# A minibinder on a strand edge of phosphoglycerate mutase

A leucine marks the middle of this site on *Desulfovibrio vulgaris* phosphoglycerate mutase, offering both its backbone and its side chain to a 63-residue minibinder. All structures and effects on binding here come from computation, not experiment.

Target sequence: MGVPTFETTDTPEKNASCAVILLRHAATTGGEGRAIGRTPLPLSPEGLRQAAALCKVMRQCRPAALYASPASRARDTLGPLLDECTVHLIDDMDEIDMGQWDGRTFDSIRQREPEQYNRRGRDMAHFRIPGGETFADVQRRVMTAVRHMAQGPRPAVCITHAGCLRVVACTLTRTPLEDLMSFRFSHLHGLAMTGPSSALHLEKADVTLEDLPSLL

Starting binder: MITEEEFKKLKAGIKVIYINYEKGIFRVDYIDEKGKKHSLEGKLDPNKTMNQQIKEIFNEFVK

In silico complex, binder last:
């Protein structure tokens, strides 16, 4: 067929345009050893360099849609792109709500609430942080948002958090959610997925900034 | 009802679009031609594009 005036630019190689790329926000300072969910953290000097590198790539290789967690560290990762592009801030892509643990060191939590600390270690998927979320809650809301992003313009990029990446990785690899900590994502690393929004599958398990030009 | 050309101009004033899929709501932060900030909230309709829904919110608030 070849309706040349409106078909494709062609490449129906269907290279299976990537649907959604999720990236962990850039490096921050002040969070080491702490339970960080909603506590704001500034980007570190390394994080600022990472954000500048992302901005350079995105100006050259624009995604069709740009999303981010509303957390300041995710917005700061985009930097000037927030003023240059329409960005959708997606509440569902925020980190796990750490509730009453938010901002506290894990050492302090272990010392003062050892039974709850140990319960979490035995049931990462379903332990509810006091006043916060479970990772099952996060998996549900994040996968809902990912499916919606996949229904929009493709390819899409979303700046999000390690916890969100981990729950998506569990879903796309059919890994039990209690094993989510086996997935690790460096800052500005992430994953890419493709396929119909109802049946997304993993396209690349460890996306870096160097991969973006070929995926966008 | 605003025209497509008017809609394009209004979109240029949008600073950020917030979405919460689980609660089914969105909010548009918009700066008008006079520099005044506005915050327009709506309910997500899964059968409409985001552009359609933003245009509807602007129709309601532009008079």
């Amino acid at each position: 067929m070849g309706v040349p005036t409106f078909e494709t630019t062609d490449t129906p190689e269907k290279n299976a345009s990537c649907a959604v790329i999720l990236l962990r926000h850039a490096a921050t300072t002040g969070g080491e050893g702490r339970a960080i969910g909603r506590t704001p953290l500034p980007l570190s000097p390394e994080g600022l360099r990472q954000a500048a590198a992302l901005c350079k790539v995105m100006r050259q290789c624009r995604p069709a849609a740009l999303y981010a967690s509303p957390a300041s560290r995710a917005r700061d990762t985009l930097g000037p792109l927030l003023d240059e592009c329409t960005v959708h801030l997606i509440d569902d892509m925020d980190e796990i709500d750490m509730g009453q643990w938010d901002g506290r060191t894990f050492d302090s939590i272990r010392q003062r609430e050892p039974e709850q600390y140990n319960r979490r270690g035995r049931d990462m998927a379903h332990f509810r942080i006091p006043g916060g979320e479970t990772f099952a809650d996060v998996q549900r809301r994040v996968m809902t948002a990912v499916r919606h992003m996949a229904q929009g313009p493709r390819p899409a990029v979303c700046i999000t958090h390690a916890g969100c990446l981990r729950v998506v990785a569990c879903t796309l690899t059919r890994t039990p959610l209690e094993d989510l900590m086996s997935f690790r994502f460096s800052h500005l690393h992430g994953l890419a997925m493709t396929g119909p929004s109802s049946a997304l599958h993993l396209e690349k398990a460890d996306v870096t900034l160097e991969d973006l030009p070929s995926l966008l | 009802m605003i025209t497509e050309e008017e809609f394009k101009k209004l979109k240029a004033g949008i600073k950020v679009i917030y979405i919460n899929y689980e609660k089914g709501i969105f909010r548009v932060d918009y700066i008008d031609e006079k520099g005044k900030k506005h915050s327009l909230e709506g309910k997500l309709d899964p059968n409409k594009t985001m552009n359609q829904q933003i245009k509807e919110i602007f129709n309601e608030f532009v008079k």

That leucine is target Leu89. The binder's first strand pairs with the target backbone at Val87, Leu89 and Asp91, and the following loop reaches target Asp92 and a neighboring helix. Each trial edits the binder and is compared with the reference, meaning the best design so far.

## The second helix and the paired strand

Here p.Asn51Glu/p.Ile54Thr raises predicted binding over the starting design. Both positions lie in the binder's second helix, without stable target contact before or after, and binder Ile17 loses a backbone hydrogen bond to target Val87. The contacts do not explain the gain. Both edits carry forward.

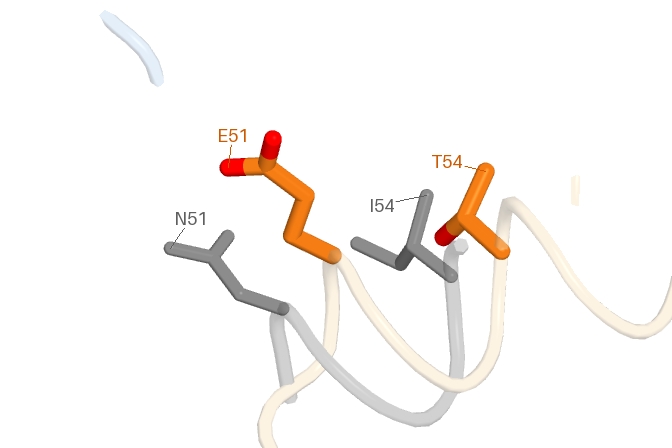
In this view of p.Asn51Glu/p.Ile54Thr, old side chains are gray and new ones orange, while target residues, blue in close-ups, are too distant to appear. Dashes in these pictures mark polar contacts in a single prediction; the text goes by what most predictions agree on, which may be fewer bonds.

The forecast for p.Val16Ile/p.Thr49Ser is essentially unchanged affinity. On the binder's strand, isoleucine rests against target Leu89 just as valine does, while loop position 49 stays out of the interface. Binder Ile17 picks up contact with target Thr86 and its bond to Val87, with no net benefit. The reference stands.

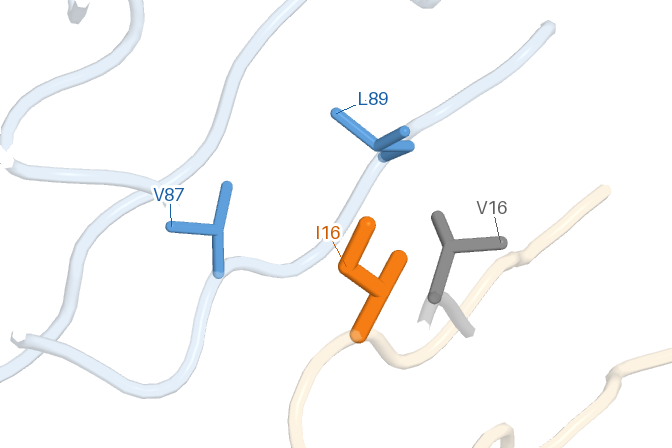
The p.Val16Ile edit appears beside target Val87 and Leu89.

For p.Val16Ile/p.Gln53Asn, the computed result is a gain in binding over the reference. Ile16 again meets target Leu89, and binder Lys15 and Ile17 both gain backbone bonds to target Val87. Helix position 53 has no lasting contact either way. Longer strand pairing may help, but the previous trial also contains Ile16, so it cannot take sole credit. Both edits are kept.

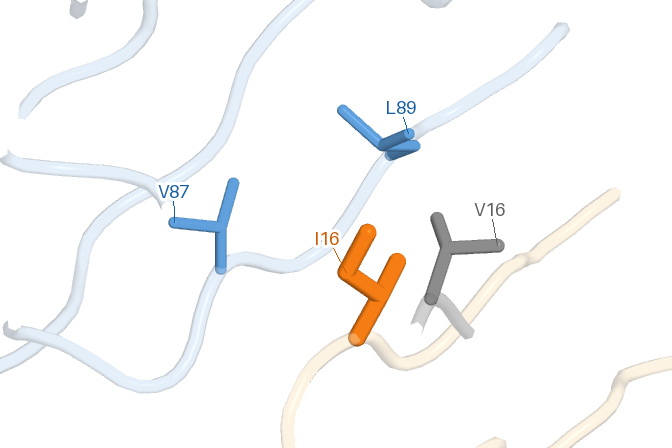
Target Val87 and Leu89 are drawn with p.Val16Ile.

Bottom line on p.Tyr18Trp/p.Ile57Leu: improved predicted binding. Tyrosine at strand position 18 lies against target Leu89, whereas the larger tryptophan also reaches Pro70. Binder Ile17 gains contact with target Thr86, and helix position 57 remains off the interface. Extra nonpolar burial could contribute, though the edits are not separated. This becomes the reference.

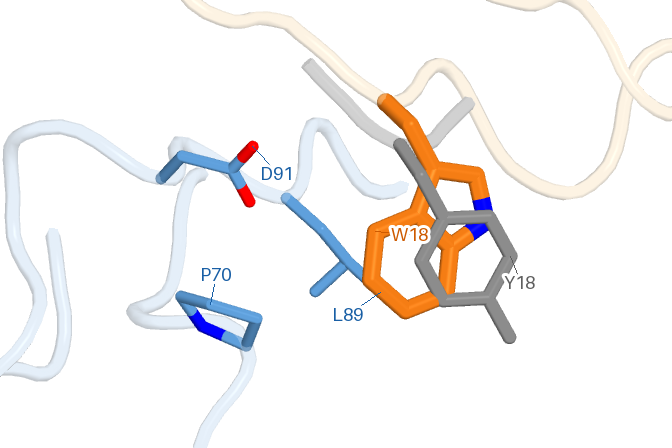
The p.Tyr18Trp edit is shown with target Pro70, Leu89 and Asp91.

With the reference as the baseline, p.Ile17Phe/p.Glu51Val lowers modelled affinity. Phenylalanine keeps isoleucine's contacts with target Thr86 and His88 and the backbone bonds to Val87 and Leu89. Val51, unlike the glutamate, grazes target Pro4 and Thr5, and the binder shifts position. The ring may fit less comfortably, or the helix edit may be responsible. Neither is kept.

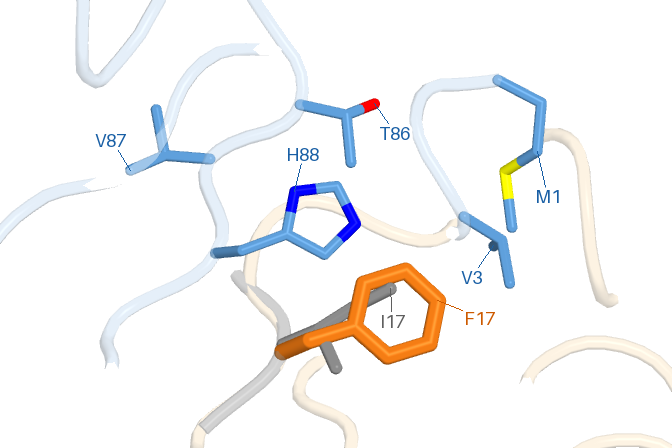
The p.Ile17Phe edit is shown with target Met1, Val3, Thr86, Val87 and His88.

## The loops flanking the strand

One would expect p.Glu4Asp/p.Ile14Tyr to bind far more weakly than the reference. In the loop before the strand, binder Ile14 makes a backbone hydrogen bond to target Thr86, while tyrosine only leans against that residue. Position 4, in the first helix, has no stable contact in either form. The missing bond is a plausible cause, and the pair is dropped.

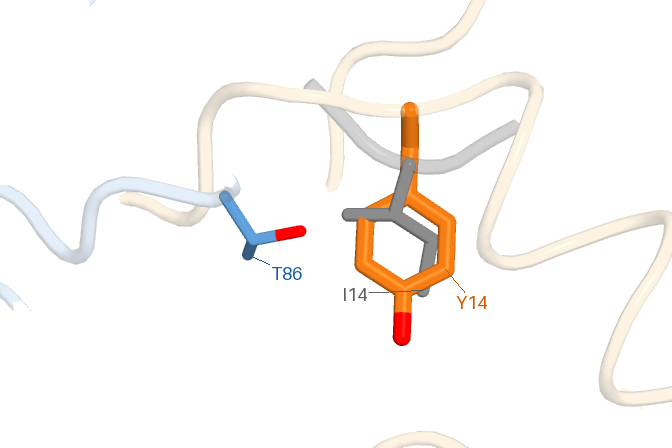
The p.Ile14Tyr edit appears next to target Thr86.

Here p.Trp18Thr/p.Glu22Arg sharply lowers predicted binding. Threonine retains target Leu89 but gives up Pro70. In the loop after the strand, Arg22 forms a salt bridge with target Asp92, yet loses Glu22's backbone bond to it and brings positive charge near target Arg141. Binder Ile17 and Ile19 also lose their packing against target Thr86 and His88, respectively. The salt bridge apparently cannot cover these costs, so the reference stays.

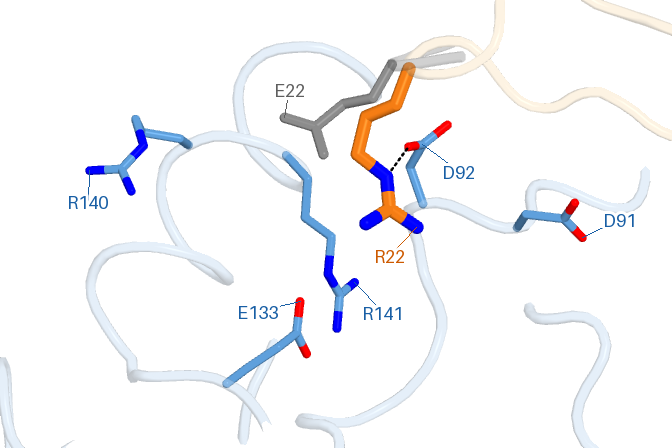
The p.Glu22Arg edit is shown with target Asp91, Asp92, Glu133, Arg140 and Arg141.

The forecast for p.Tyr21Arg/p.Pro46Thr is a large affinity loss. Binder Tyr21 nestles among target Ile90, Asp92, Ala145 and His148, with a backbone bond to Asp92. Arginine keeps only the packing against Asp92, and loop position 46 loses its faint touch on His148. Binder Glu22's backbone bond and Ile19's contact with target His88 also disappear. A flexible, charged chain probably suits this partly nonpolar patch poorly. Both edits are discarded.

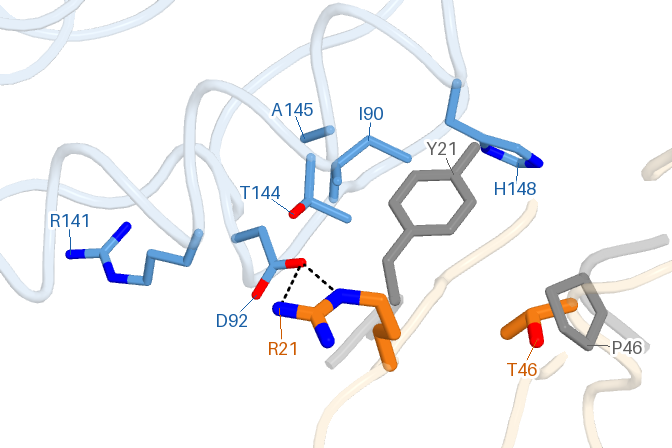
Target Ile90, Asp92, Arg141, Thr144, Ala145 and His148 accompany p.Tyr21Arg/p.Pro46Thr.

For p.Glu22Lys/p.Glu51Asp, the computed result is a loss of binding relative to the reference. Lysine preserves the backbone bond to target Asp92 and removes the like-charge pairing there, but abandons glutamate's contact with target Arg141. Position 51 stays clear of the target. Nearby target arginines may disfavor a positive charge at 22, although Asp51 could share the blame. Neither edit advances.

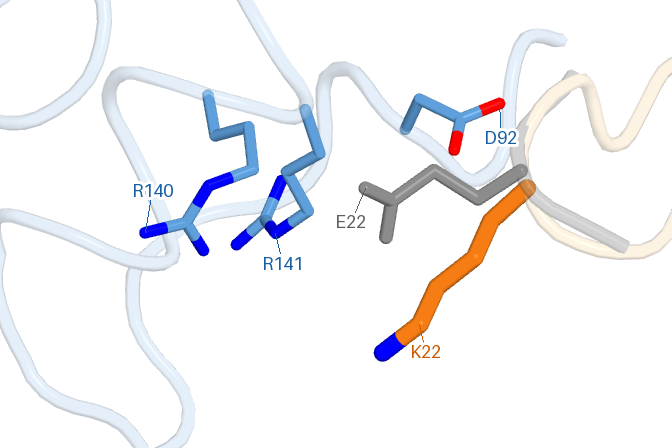
The p.Glu22Lys edit appears with target Asp92, Arg140 and Arg141.

Bottom line on p.Glu4Trp/p.Tyr21Ala: much poorer predicted binding. Alanine holds the backbone bond to target Asp92 and touches His148, but loses Ile90 and Ala145. Trp4 finds no stable partner. The binder shifts, bringing its Ala12, Leu44 and Met50 against target Cys85, His148 and His88, respectively, while its Ile14 and Lys15 lose their backbone bonds. These scattered contacts seem a poor substitute for the ring, and the reference holds.

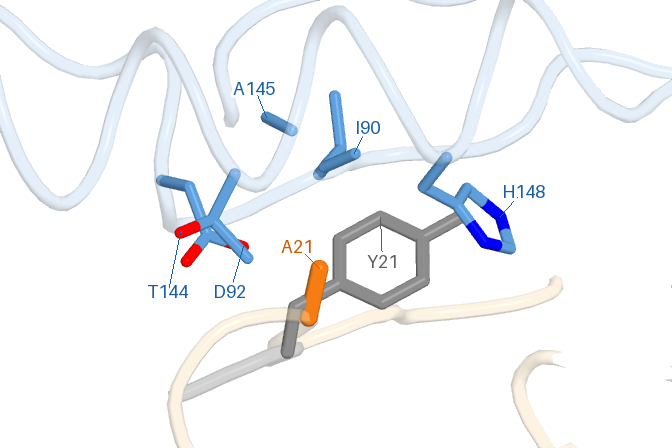
The p.Tyr21Ala edit is shown with target Ile90, Asp92, Thr144, Ala145 and His148.

Against the reference, p.Tyr21Trp/p.Lys55Arg lowers modelled affinity. Tryptophan keeps target Ile90, Ala145 and His148 and adds Met149. It still bonds to Asp92 through the backbone, but no longer packs against it. Helix position 55 makes no lasting contact either way. The loss is milder than in the alanine and arginine trials at 21, suggesting that a ring helps and tyrosine fits better. The pair is set aside.

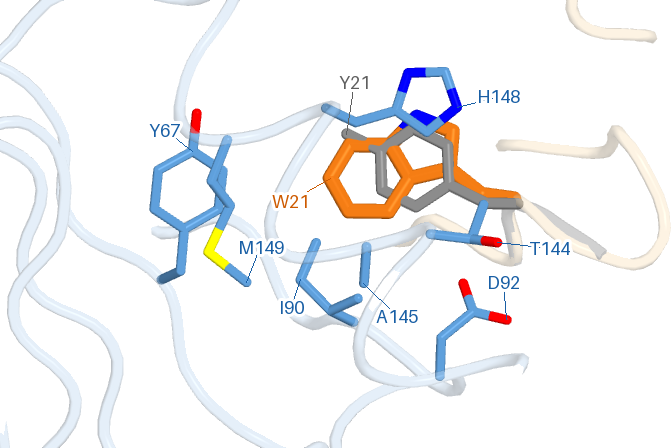
Target Tyr67, Ile90, Asp92, Thr144, Ala145, His148 and Met149 are drawn with p.Tyr21Trp.

## Along the strand and its neighboring loops

One would expect p.Ile16Met/p.Glu22Pro to bind much more weakly than the reference. Methionine adds target Val87 to the existing Leu89 contact, while binder Ile17 slips off target Thr86. Pro22 rests against target Asp92 but lacks glutamate's backbone bond to it and contact with Arg141. Proline has no amide hydrogen and restricts loop shape, making it a reasonable suspect, though it is not tested alone. Neither edit is retained.

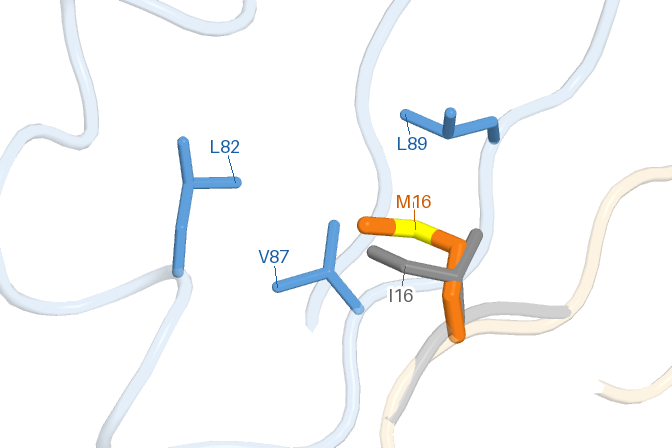
The p.Ile16Met edit appears with target Leu82, Val87 and Leu89.

Here p.Glu4Thr/p.Pro46Ser keeps predicted binding about steady. Position 4 remains outside the interface, and serine at 46 brushes target His148 as lightly as proline does. Both positions appear to tolerate these small polar residues. The reference is unchanged.

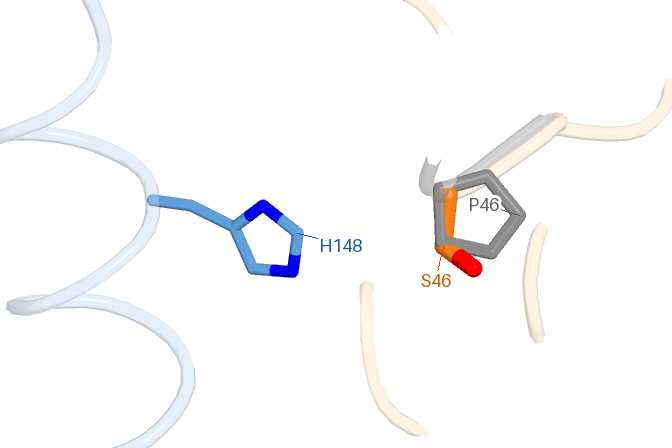
The p.Pro46Ser edit is shown near target His148.

The forecast for p.Ile16Asn/p.Thr49Ser is a steep drop in affinity. Asparagine still contacts target Leu89, but binder Ile14 and Lys15 lose their backbone bonds to target Thr86 and Val87. Ser49 has no stable contact and also appears in an earlier neutral trial, which points toward Asn16. A polar amide against leucine probably loosens this end of the strand. The pair is rejected.

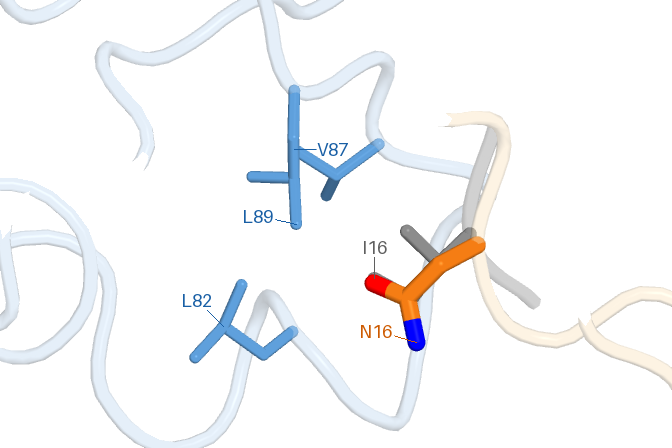
Target Leu82, Val87 and Leu89 are drawn with p.Ile16Asn.

For p.Lys15Gln/p.Tyr21Ala, computed binding falls far below the reference. Strand position 15 loses its backbone bond to target Val87, and binder Ile14 and Ile17 let go of target Thr86. Ala21 keeps its bond to target Asp92 but trades tyrosine's packing for Thr144 alone, while binder Ile19 and Leu44 meet target His148. A second large loss with Ala21 strengthens the case for the ring, though Gln15 may contribute. The reference stays.

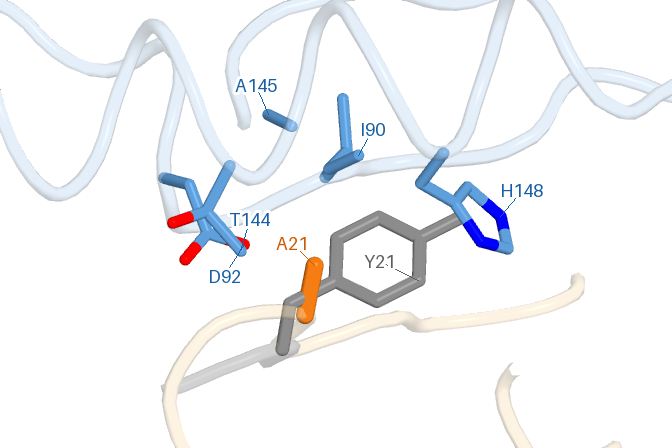
Target Ile90, Asp92, Thr144, Ala145 and His148 accompany p.Tyr21Ala.

Bottom line on p.Trp18His/p.Glu60Lys: predicted binding is roughly unaffected. Histidine loses target Pro70 and only skims Leu89, while helix position 60 stays off the interface. Unless Lys60 compensates in some unseen way, tryptophan's broad packing is dispensable. That cautions against attributing either the earlier Trp18 gain or the Thr18 loss to this contact. The reference keeps Trp18 and Glu60.

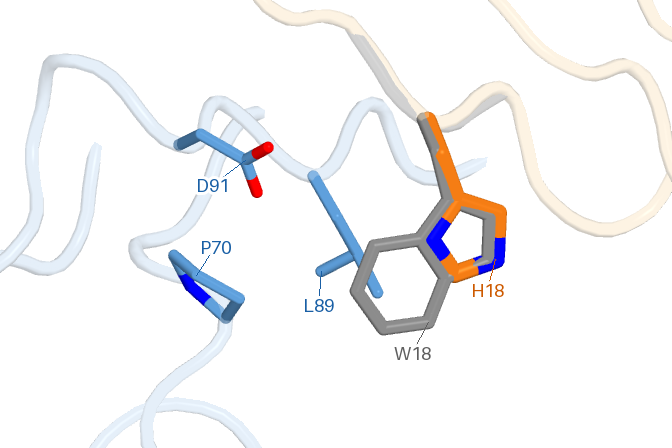
The p.Trp18His edit appears with target Pro70, Leu89 and Asp91.

With the reference as the baseline, p.Ile17Ser/p.Asn20Phe greatly lowers expected affinity. In the reference strand, Ile17 lies against target Thr86 and His88 and pairs with Val87 and Leu89, while Asn20 hydrogen bonds to target Asp91. The variant cannot be placed reliably on the target, so its contacts are unknown. Serine offers little nonpolar surface and phenylalanine's side chain cannot replace an amide's hydrogen bonding, so either could be at fault. Neither is adopted.

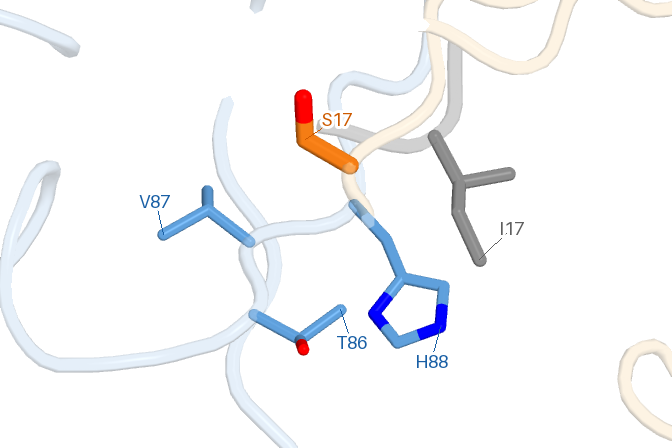
The p.Ile17Ser edit is shown with target Thr86, Val87 and His88, with the variant overlaid on the reference's position.

## The whole interface

The best design overall is p.Val16Ile/p.Tyr18Trp/p.Asn51Glu/p.Gln53Asn/p.Ile54Thr/p.Ile57Leu. It is predicted to bind far better than the start, with a confidently modelled interface.

Final binder: MITEEEFKKLKAGIKIIWINYEKGIFRVDYIDEKGKKHSLEGKLDPNKTMEQNTKELFNEFVK

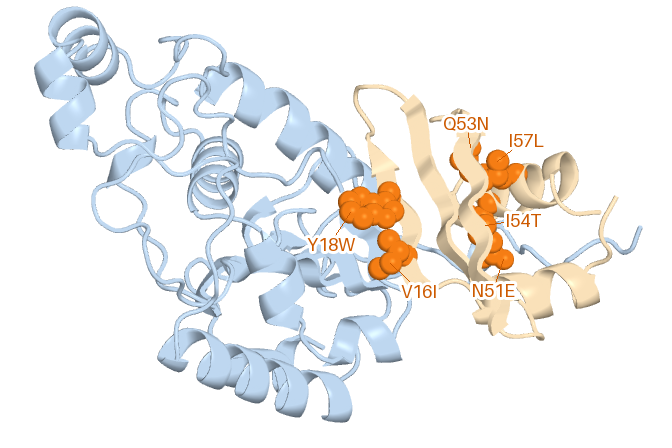
The final complex shows the target in pale blue and the binder in pale orange, with side chains that differ from the start as orange spheres.

The predictions favor a binder whose residues 14 to 22 run along target Thr86 to Asp92, with backbone hydrogen bonds intact at both ends. Because edits come in pairs, individual preferences remain inferences. The second-helix edits belong to the favored design, although no direct contact explains their role.

On the binder's strand, the favored pattern is isoleucine at 16 against target Leu89, isoleucines at 17 and 19 around target His88, and Asn20 bonding to target Asp91. Position 18 accepts tryptophan or histidine. In the loops, the predictions favor Ile14, tyrosine at 21 between target Ile90 and the helix bearing Ala145 and His148, and glutamate at 22 beside target Arg141.

They argue against bulky rings at 14 or 17, a polar side chain at 16, replacing Ile17 and Asn20 together, removing or enlarging the ring at 21, and placing proline or a positive charge at 22.